Designing a minibinder against a CBS domain-containing protein

The target is a CBS domain-containing protein from unclassified Candidatus Omnitrophota.

Target sequence: MLAKKISALTAGDIMAKRVGKISQEVTIMEAIKELFVRNIGAMAVCNDKDEIVGIFTERDVLRRVVPESLNLEKVHVKEVMTIHPSTVTSGTSIFDVYHMMSGLNFRHVPVVDDNKLIGMISIKDIAKACMKFVEEHKND

Starting binder: SPEEDFALYMADHVLYIRISGNDSPDDFDDYMRKARAGTPSGQEERDWRKVNPQRKEVLKILLQ

Co-folded model of the target and the binder:
Amino acid sequence: MLAKKISALTAGDIMAKRVGKISQEVTIMEAIKELFVRNIGAMAVCNDKDEIVGIFTERDVLRRVVPESLNLEKVHVKEVMTIHPSTVTSGTSIFDVYHMMSGLNFRHVPVVDDNKLIGMISIKDIAKACMKFVEEHKND
Amino acid sequence: SPEEDFALYMADHVLYIRISGNDSPDDFDDYMRKARAGTPSGQEERDWRKVNPQRKEVLKILLQ
Repeated sequence: MLAKKISALTAGDIMAKRVGKISQEVTIMEAIKELFVRNIGAMAVCNDKDEIVGIFTERDVLRRVVPESLNLEKVHVKEVMTIHPSTVTSGTSIFDVYHMMSGLNFRHVPVVDDNKLIGMISIKDIAKACMKFVEEHKND
Repeated sequence: SPEEDFALYMADHVLYIRISGNDSPDDFDDYMRKARAGTPSGQEERDWRKVNPQRKEVLKILLQ
């Protein structure tokens, strides 16, 4: 089905399905290495039941880890992560995802359906989807 | 309006990617911050809009 309006696109249509996940018990160093190895800006932090409990981002490194001179090998990700992250469902429009990101000043949102983490959507993903939409409709 | 705010941000982001080839949100946000703060009374913002002739078209598409 071809979208006629940008707001008809959903998180499920554009999200990254290969979601980086880590245990809340890993060290900051282990989490940073995973961001680097996977070439991603954010990871979901999960408990022992594979439930999302937080999000850890490159922004957290820049804004919390480095300025506070935290010991990367002793401090665990659960101590610096954003707890209780806002989430969206796969059916959430990218318009609504954008407003959540803008209103809460973050660039990544986990996508959760039926209490299961299924993806991650970023402001970059939305921008690329808008670019594709514009190219598809430039002759309309 | 919320729809207009979305369209404005995304239109500028799309054009930034087209012109620069750079899809980094950090670099785009930094670019926009400098454009808004770089001149008194928005002088740099006005000049920026002069070099983005496709902005009106992109906004029209995103707001339809």

Every structure and binding effect described here is a computational prediction, not a measurement.

How do E3L, V14E and L62K rate as a joint modification to the starting binder? Very harmful, by prediction. Originally, binder E3 rests against target F95, V14 against target C130 and M131, and L62 against target C130 and V134. The mutant cannot be placed reliably. Putting charges on that nonpolar patch is a plausible cause, though no replacement is tested alone. The starting design remains the current lead.

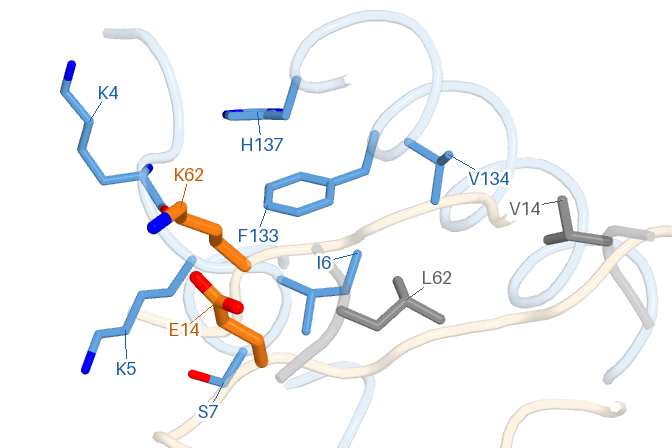
L62K and V14E laid onto the earlier pose, with old side chains gray, new ones orange and target residues, including I6, F133 and V134, blue. These views use one predicted model apiece and draw its polar contacts as dashes; the description keeps to bonds found in a majority of the models.

Is binding gained or reduced with Y9T and Q64N? Neither; it is predicted to stay about the same, so neither is kept. Binder Y9 lies against target Y98 and I123, whereas the smaller threonine loses I123 but touches and hydrogen-bonds to Y98. Binder residue 64 only grazes the target either way. New contacts from binder E3 and F6 to the target's N-terminus may help offset the lost ring.

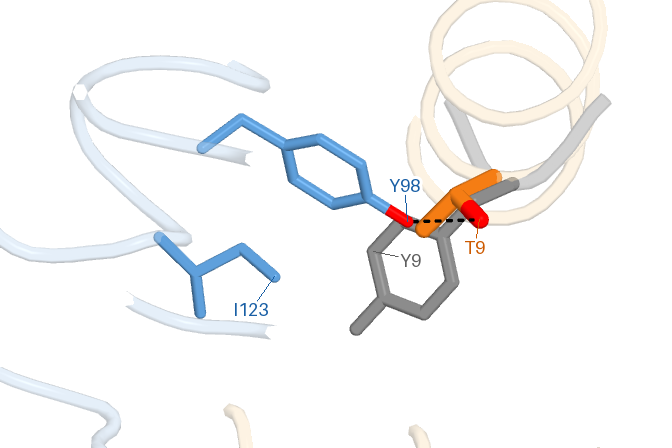
Y9T beside target Y98 and I123.

Is the E3N and Q64A mutant worse at binding than the current lead? Yes, it is predicted to be far worse, and it is dropped. Binder E3 touches target F95 in the lead, Q64 is marginal, and the mutant has no dependable placement. Such modest contacts do not explain so large a loss.

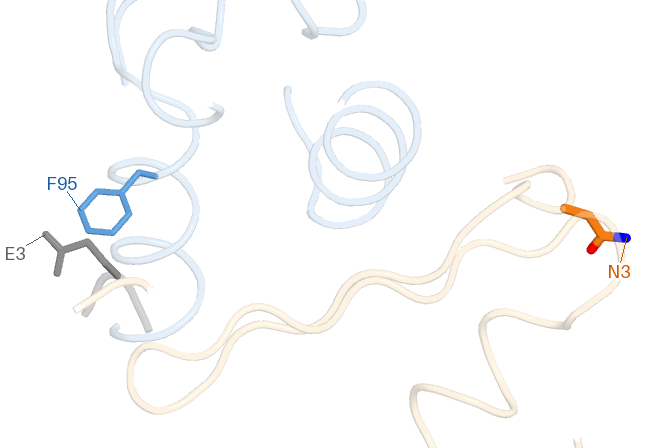
E3N laid onto the earlier pose, near target F95.

Would S1D with Y9E hurt the binder's grip? Yes, it would greatly weaken predicted binding, so the lead stands. Binder S1 has no lasting contact, while Y9 meets target Y98 and I123. No trustworthy pose emerges, perhaps because a carboxylate suits those largely nonpolar neighbors poorly.

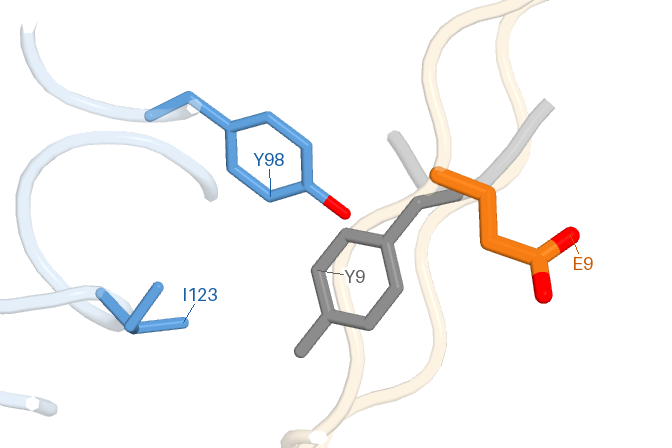
Y9E with target Y98 and I123.

What would you expect Y9L, R18D and E57T to do to binding strength? Probably weaken it, the prediction says, and they are discarded. They remove the binder's ring beside target Y98 and I123, its arginine paired with target E135, and a glutamate skimming target K138. Binder D18 might repel E135, but the mutant's placement is too uncertain to tell.

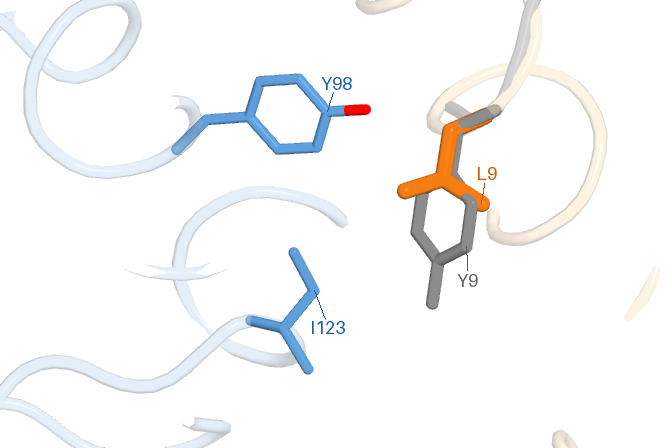
Y9L with target Y98 and I123.

How does H13M rate as a modification? Most likely beneficial, by prediction, and this mutant becomes the current lead. Both side chains touch target A127, and flexible, nonpolar methionine may fit its methyl group better than histidine does. The gain comes even though binder D23 stops nestling against target K128.

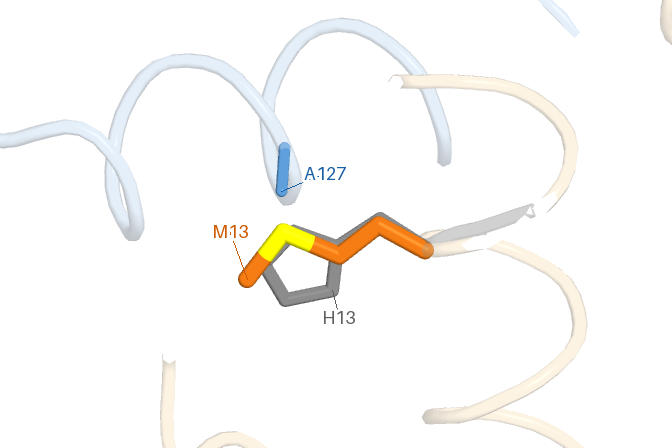
H13M beside target A127.

Is binding gained or reduced with E4I, N52D and V58I? Gained, as computed, and all three carry forward. Binder positions 4 and 52 make no steady contact before or after. Binder I58 keeps valine's contact with target V134, and binder D23 settles back against target K128. The larger isoleucine may fill the space better, but its share of the gain is not isolated.

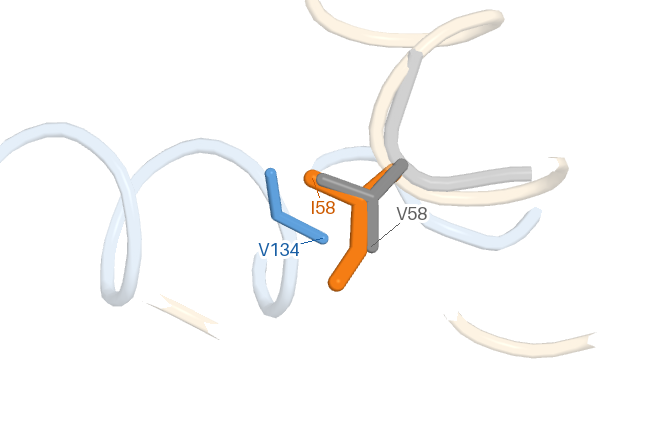
V58I beside target V134.

Is the F6L, E57R and I61A mutant worse than the current lead? Yes, its predicted binding is far worse, and it is set aside. Binder F6 fills a hydrophobic pocket of target I6, I94, F95, Y98, I126 and C130. Binder I61 covers target F133, V134, H137 and K138, the last of which binder E57 brushes. Shrinking two hydrophobic side chains and putting arginine near a lysine could each explain why no reliable pose remains.

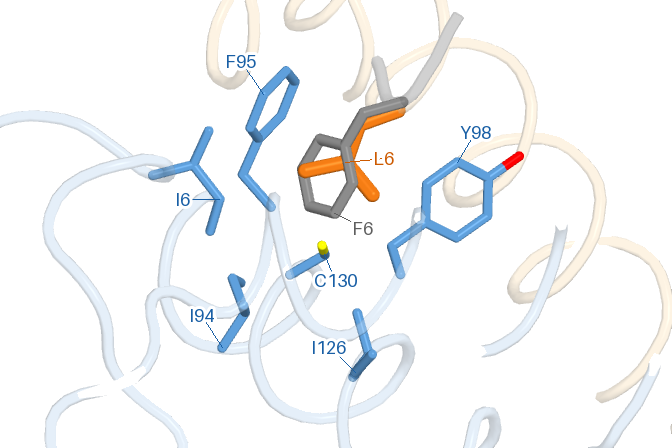
F6L among target I6, I94, F95, Y98, I126 and C130.

Would R18A with D29N hurt the binder's grip? Yes, modelled binding weakens sharply, and the lead stays. Binder D29 forms a salt bridge with target R107, while binder R18 only skims target V134 and E135 in this lead. Neither new residue holds a contact. Losing the charge pair is a likely cause, though R18A may contribute.

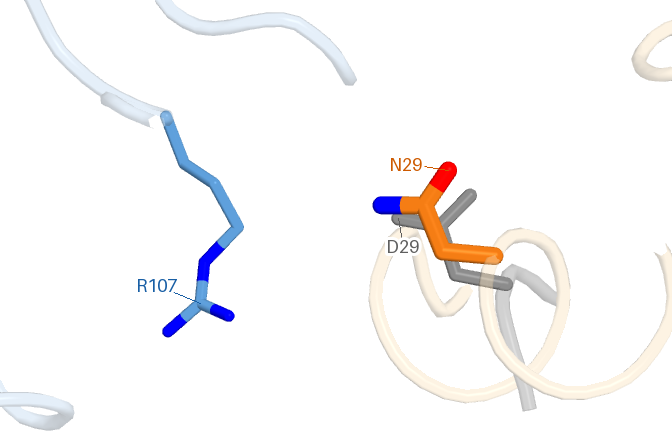
D29N near target R107.

What should Y9M and D29E do to binding strength, if anything? They are expected to weaken it, so neither is kept. Binder M9 retains target Y98 but loses I123, which binder M13 now reaches. Binder E29 still pairs with target R107, so preserving that bridge is not enough to make this combination harmless.

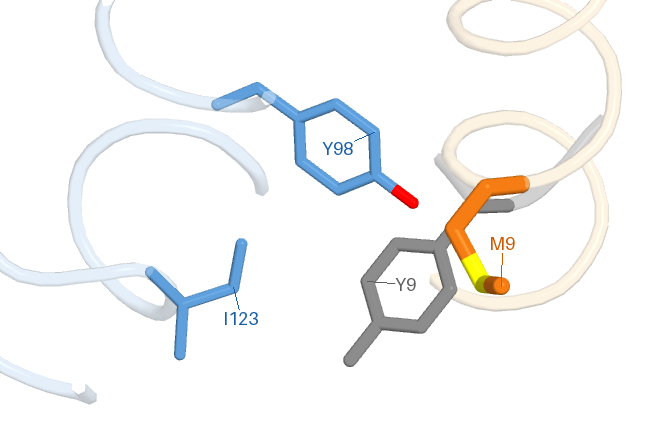
Y9M with target Y98 and I123.

How does L63K rate as a modification? Beneficial, the prediction suggests, and it joins the current lead. Binder L63 has no stable contact, and lysine only brushes target M1. Elsewhere, binder E3 moves from target F95 to A3, K4 and S7, binder P2 loses its backbone hydrogen bond to target H99, and binder Y9 leaves target I123. The gain may reflect this resettling around the target's N-terminus more than the lysine's own contact.

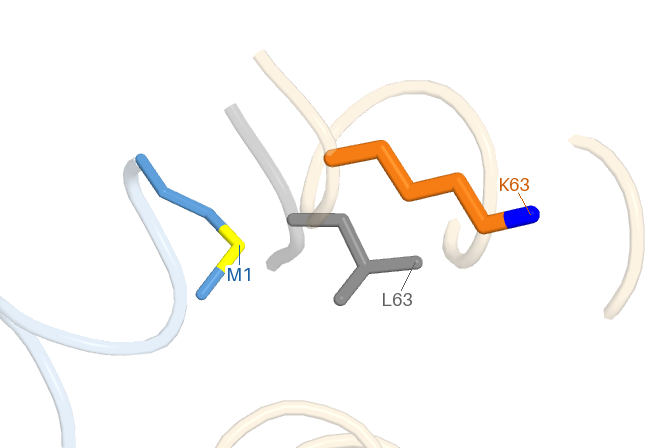
L63K near target M1, with the old binder laid onto the new pose.

Is binding gained or reduced with M10V, R18V and D26Y? Greatly reduced, by prediction, and the mutant is dropped. In the lead, binder M10 reaches among target Y98, I123, I126, A127 and C130. Binder R18 pairs with target E135, and binder D26 with target R59, R63 and R107. The mutant has no credible pose, plausibly because it shortens a central side chain and removes both charges.

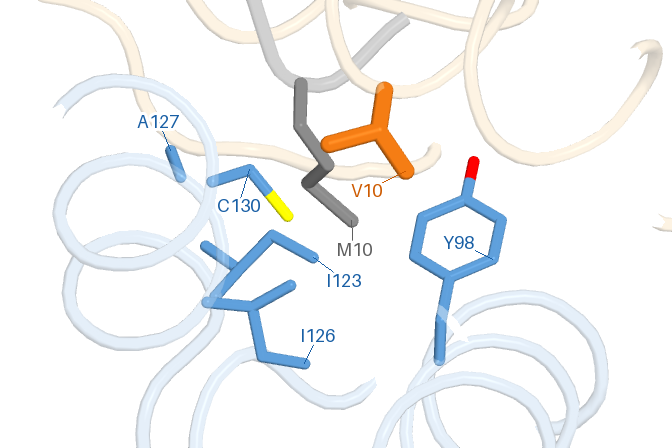
M10V among target Y98, I123, I126, A127 and C130.

Is the S24D mutant worse than the current lead? No, it is predicted to be about equivalent, and is not adopted. This binder loop position makes no lasting contact as either serine or aspartate, so the added charge has no evident partner.

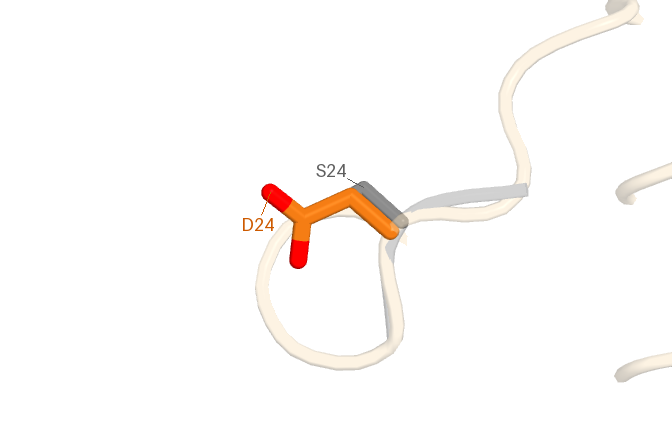
S24D, with no target residue close enough to be drawn.

Would F6Y, M13F and I61D hurt the binder's grip? Yes, severely, as modelled, so the lead is unchanged. The replacements add a hydroxyl in the target's pocket around I94, F95 and Y98, a rigid ring against target I123, K124 and A127, and a charge where isoleucine meets target V134 and K138. Any could disturb the fit, and without a reliable pose the cause stays open.

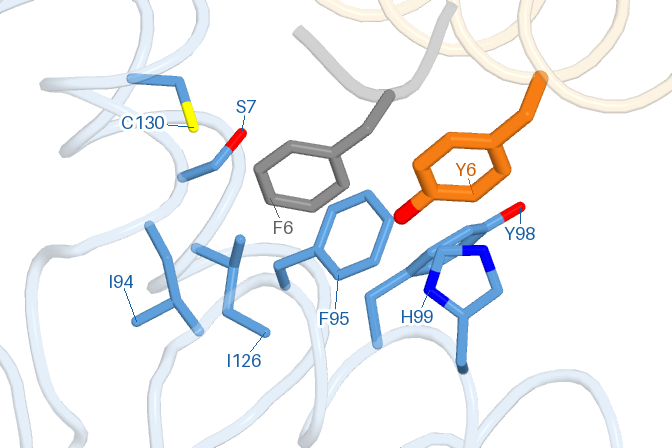
F6Y laid onto the earlier pose, among target residues including I94, F95, Y98, I126 and C130.

What would you expect Y9F to do to binding strength? Probably weaken it, according to the computation, and it is not kept. Binder F9 lacks tyrosine's hydroxyl, retains target Y98 and adds I123. Binder F6 gains target L2 and I6, while binder E3 returns from target A3, K4 and S7 to F95. Partly undoing the earlier resettling may matter, but the contacts give no clear explanation.

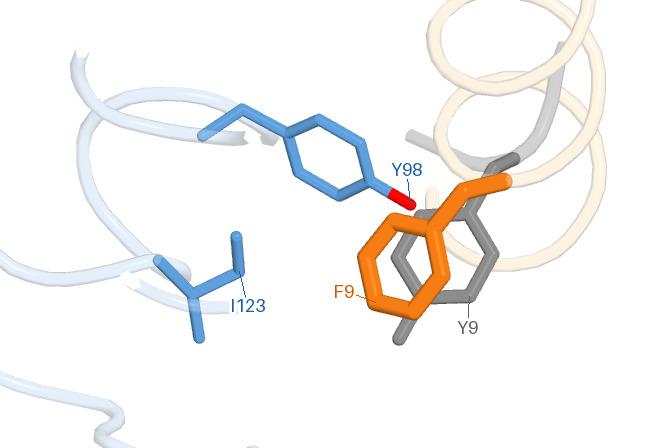
Y9F with target Y98 and I123.

How does S1D rate on its own? Most likely neutral, by prediction, so the lead stands. Either residue only grazes target M1. This points to Y9E as the trouble in the earlier pairing, although the lead has changed since.

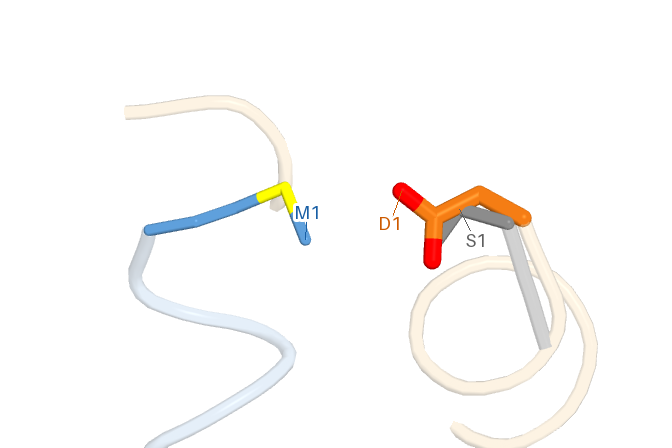
S1D near target M1.

Is binding gained or reduced with Y9F and P40L together? Gained, as predicted, and both enter the current lead. The binder's ring at 9 touches target Y98 either way, and its loop position 40 has no steady contact before or after. Since Y9F alone is unfavorable, P40L appears responsible, perhaps through the binder's own conformation; the contacts do not show how.

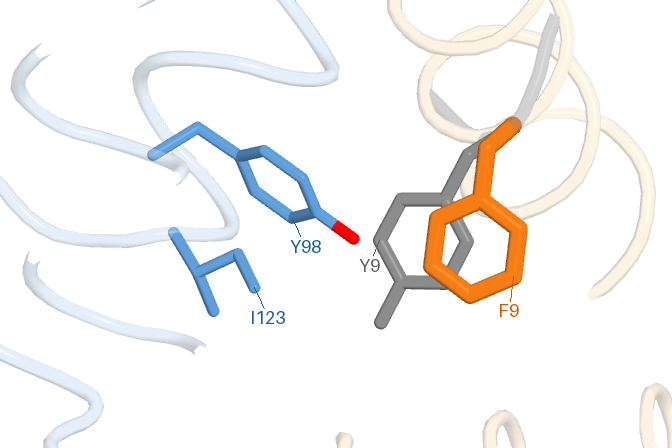
Y9F beside target Y98 and I123.

Is the F9Y mutant worse than the current lead? No, its predicted binding is about equivalent, and F9 stays. Both rings lie against target Y98, and binder P25 gains contact with target K124. With L40 present the hydroxyl seems to matter little, which supports crediting P40L for the preceding gain.

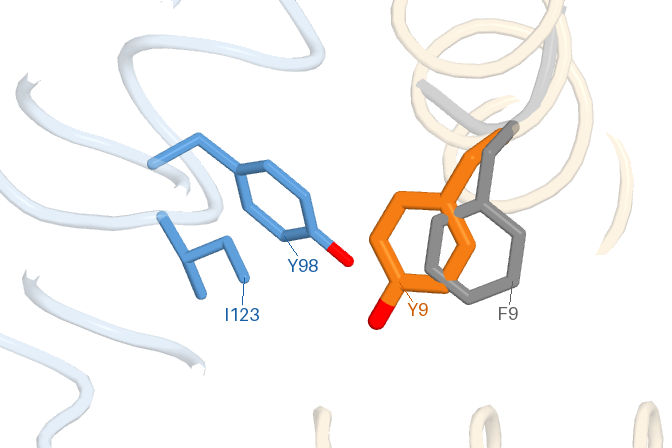
F9Y beside target Y98 and I123.

The best design overall carries E4I, Y9F, H13M, P40L, N52D, V58I and L63K. It is predicted to bind far better than the start, with a confidently modelled interface.

Final binder: SPEIDFALFMADMVLYIRISGNDSPDDFDDYMRKARAGTLSGQEERDWRKVDPQRKEILKILKQ

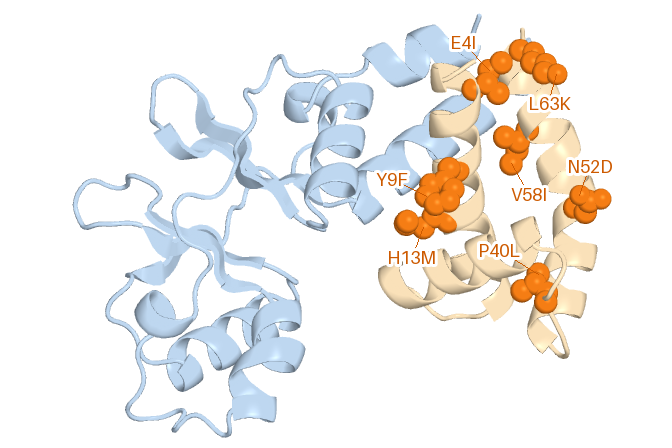
The final complex, with the target pale blue, the binder pale orange and side chains that differ from the start as orange spheres.

What does this target want from a binder? The predictions favor a hydrophobic face on the binder's first helix: F6 in the pocket around target I94, F95 and Y98, M10 reaching target I126 and C130, methionine at 13 against target A127, and V14 beside target M131. Binder position 9, next to target Y98, accepts either phenylalanine or tyrosine once L40 is present. On the binder's third helix, nonpolar I58, I61 and L62 gather around target V134.

Around that core, the favored designs keep complementary charges: binder D26 and D29 by target R107, binder D23 by target K124, and binder R18 by target E135. Binder K63 and L40 help predicted binding despite little or no direct contact. The predictions argue against charging or shrinking the core side chains and against removing the salt bridges, though those warnings come from mutants with several replacements at once.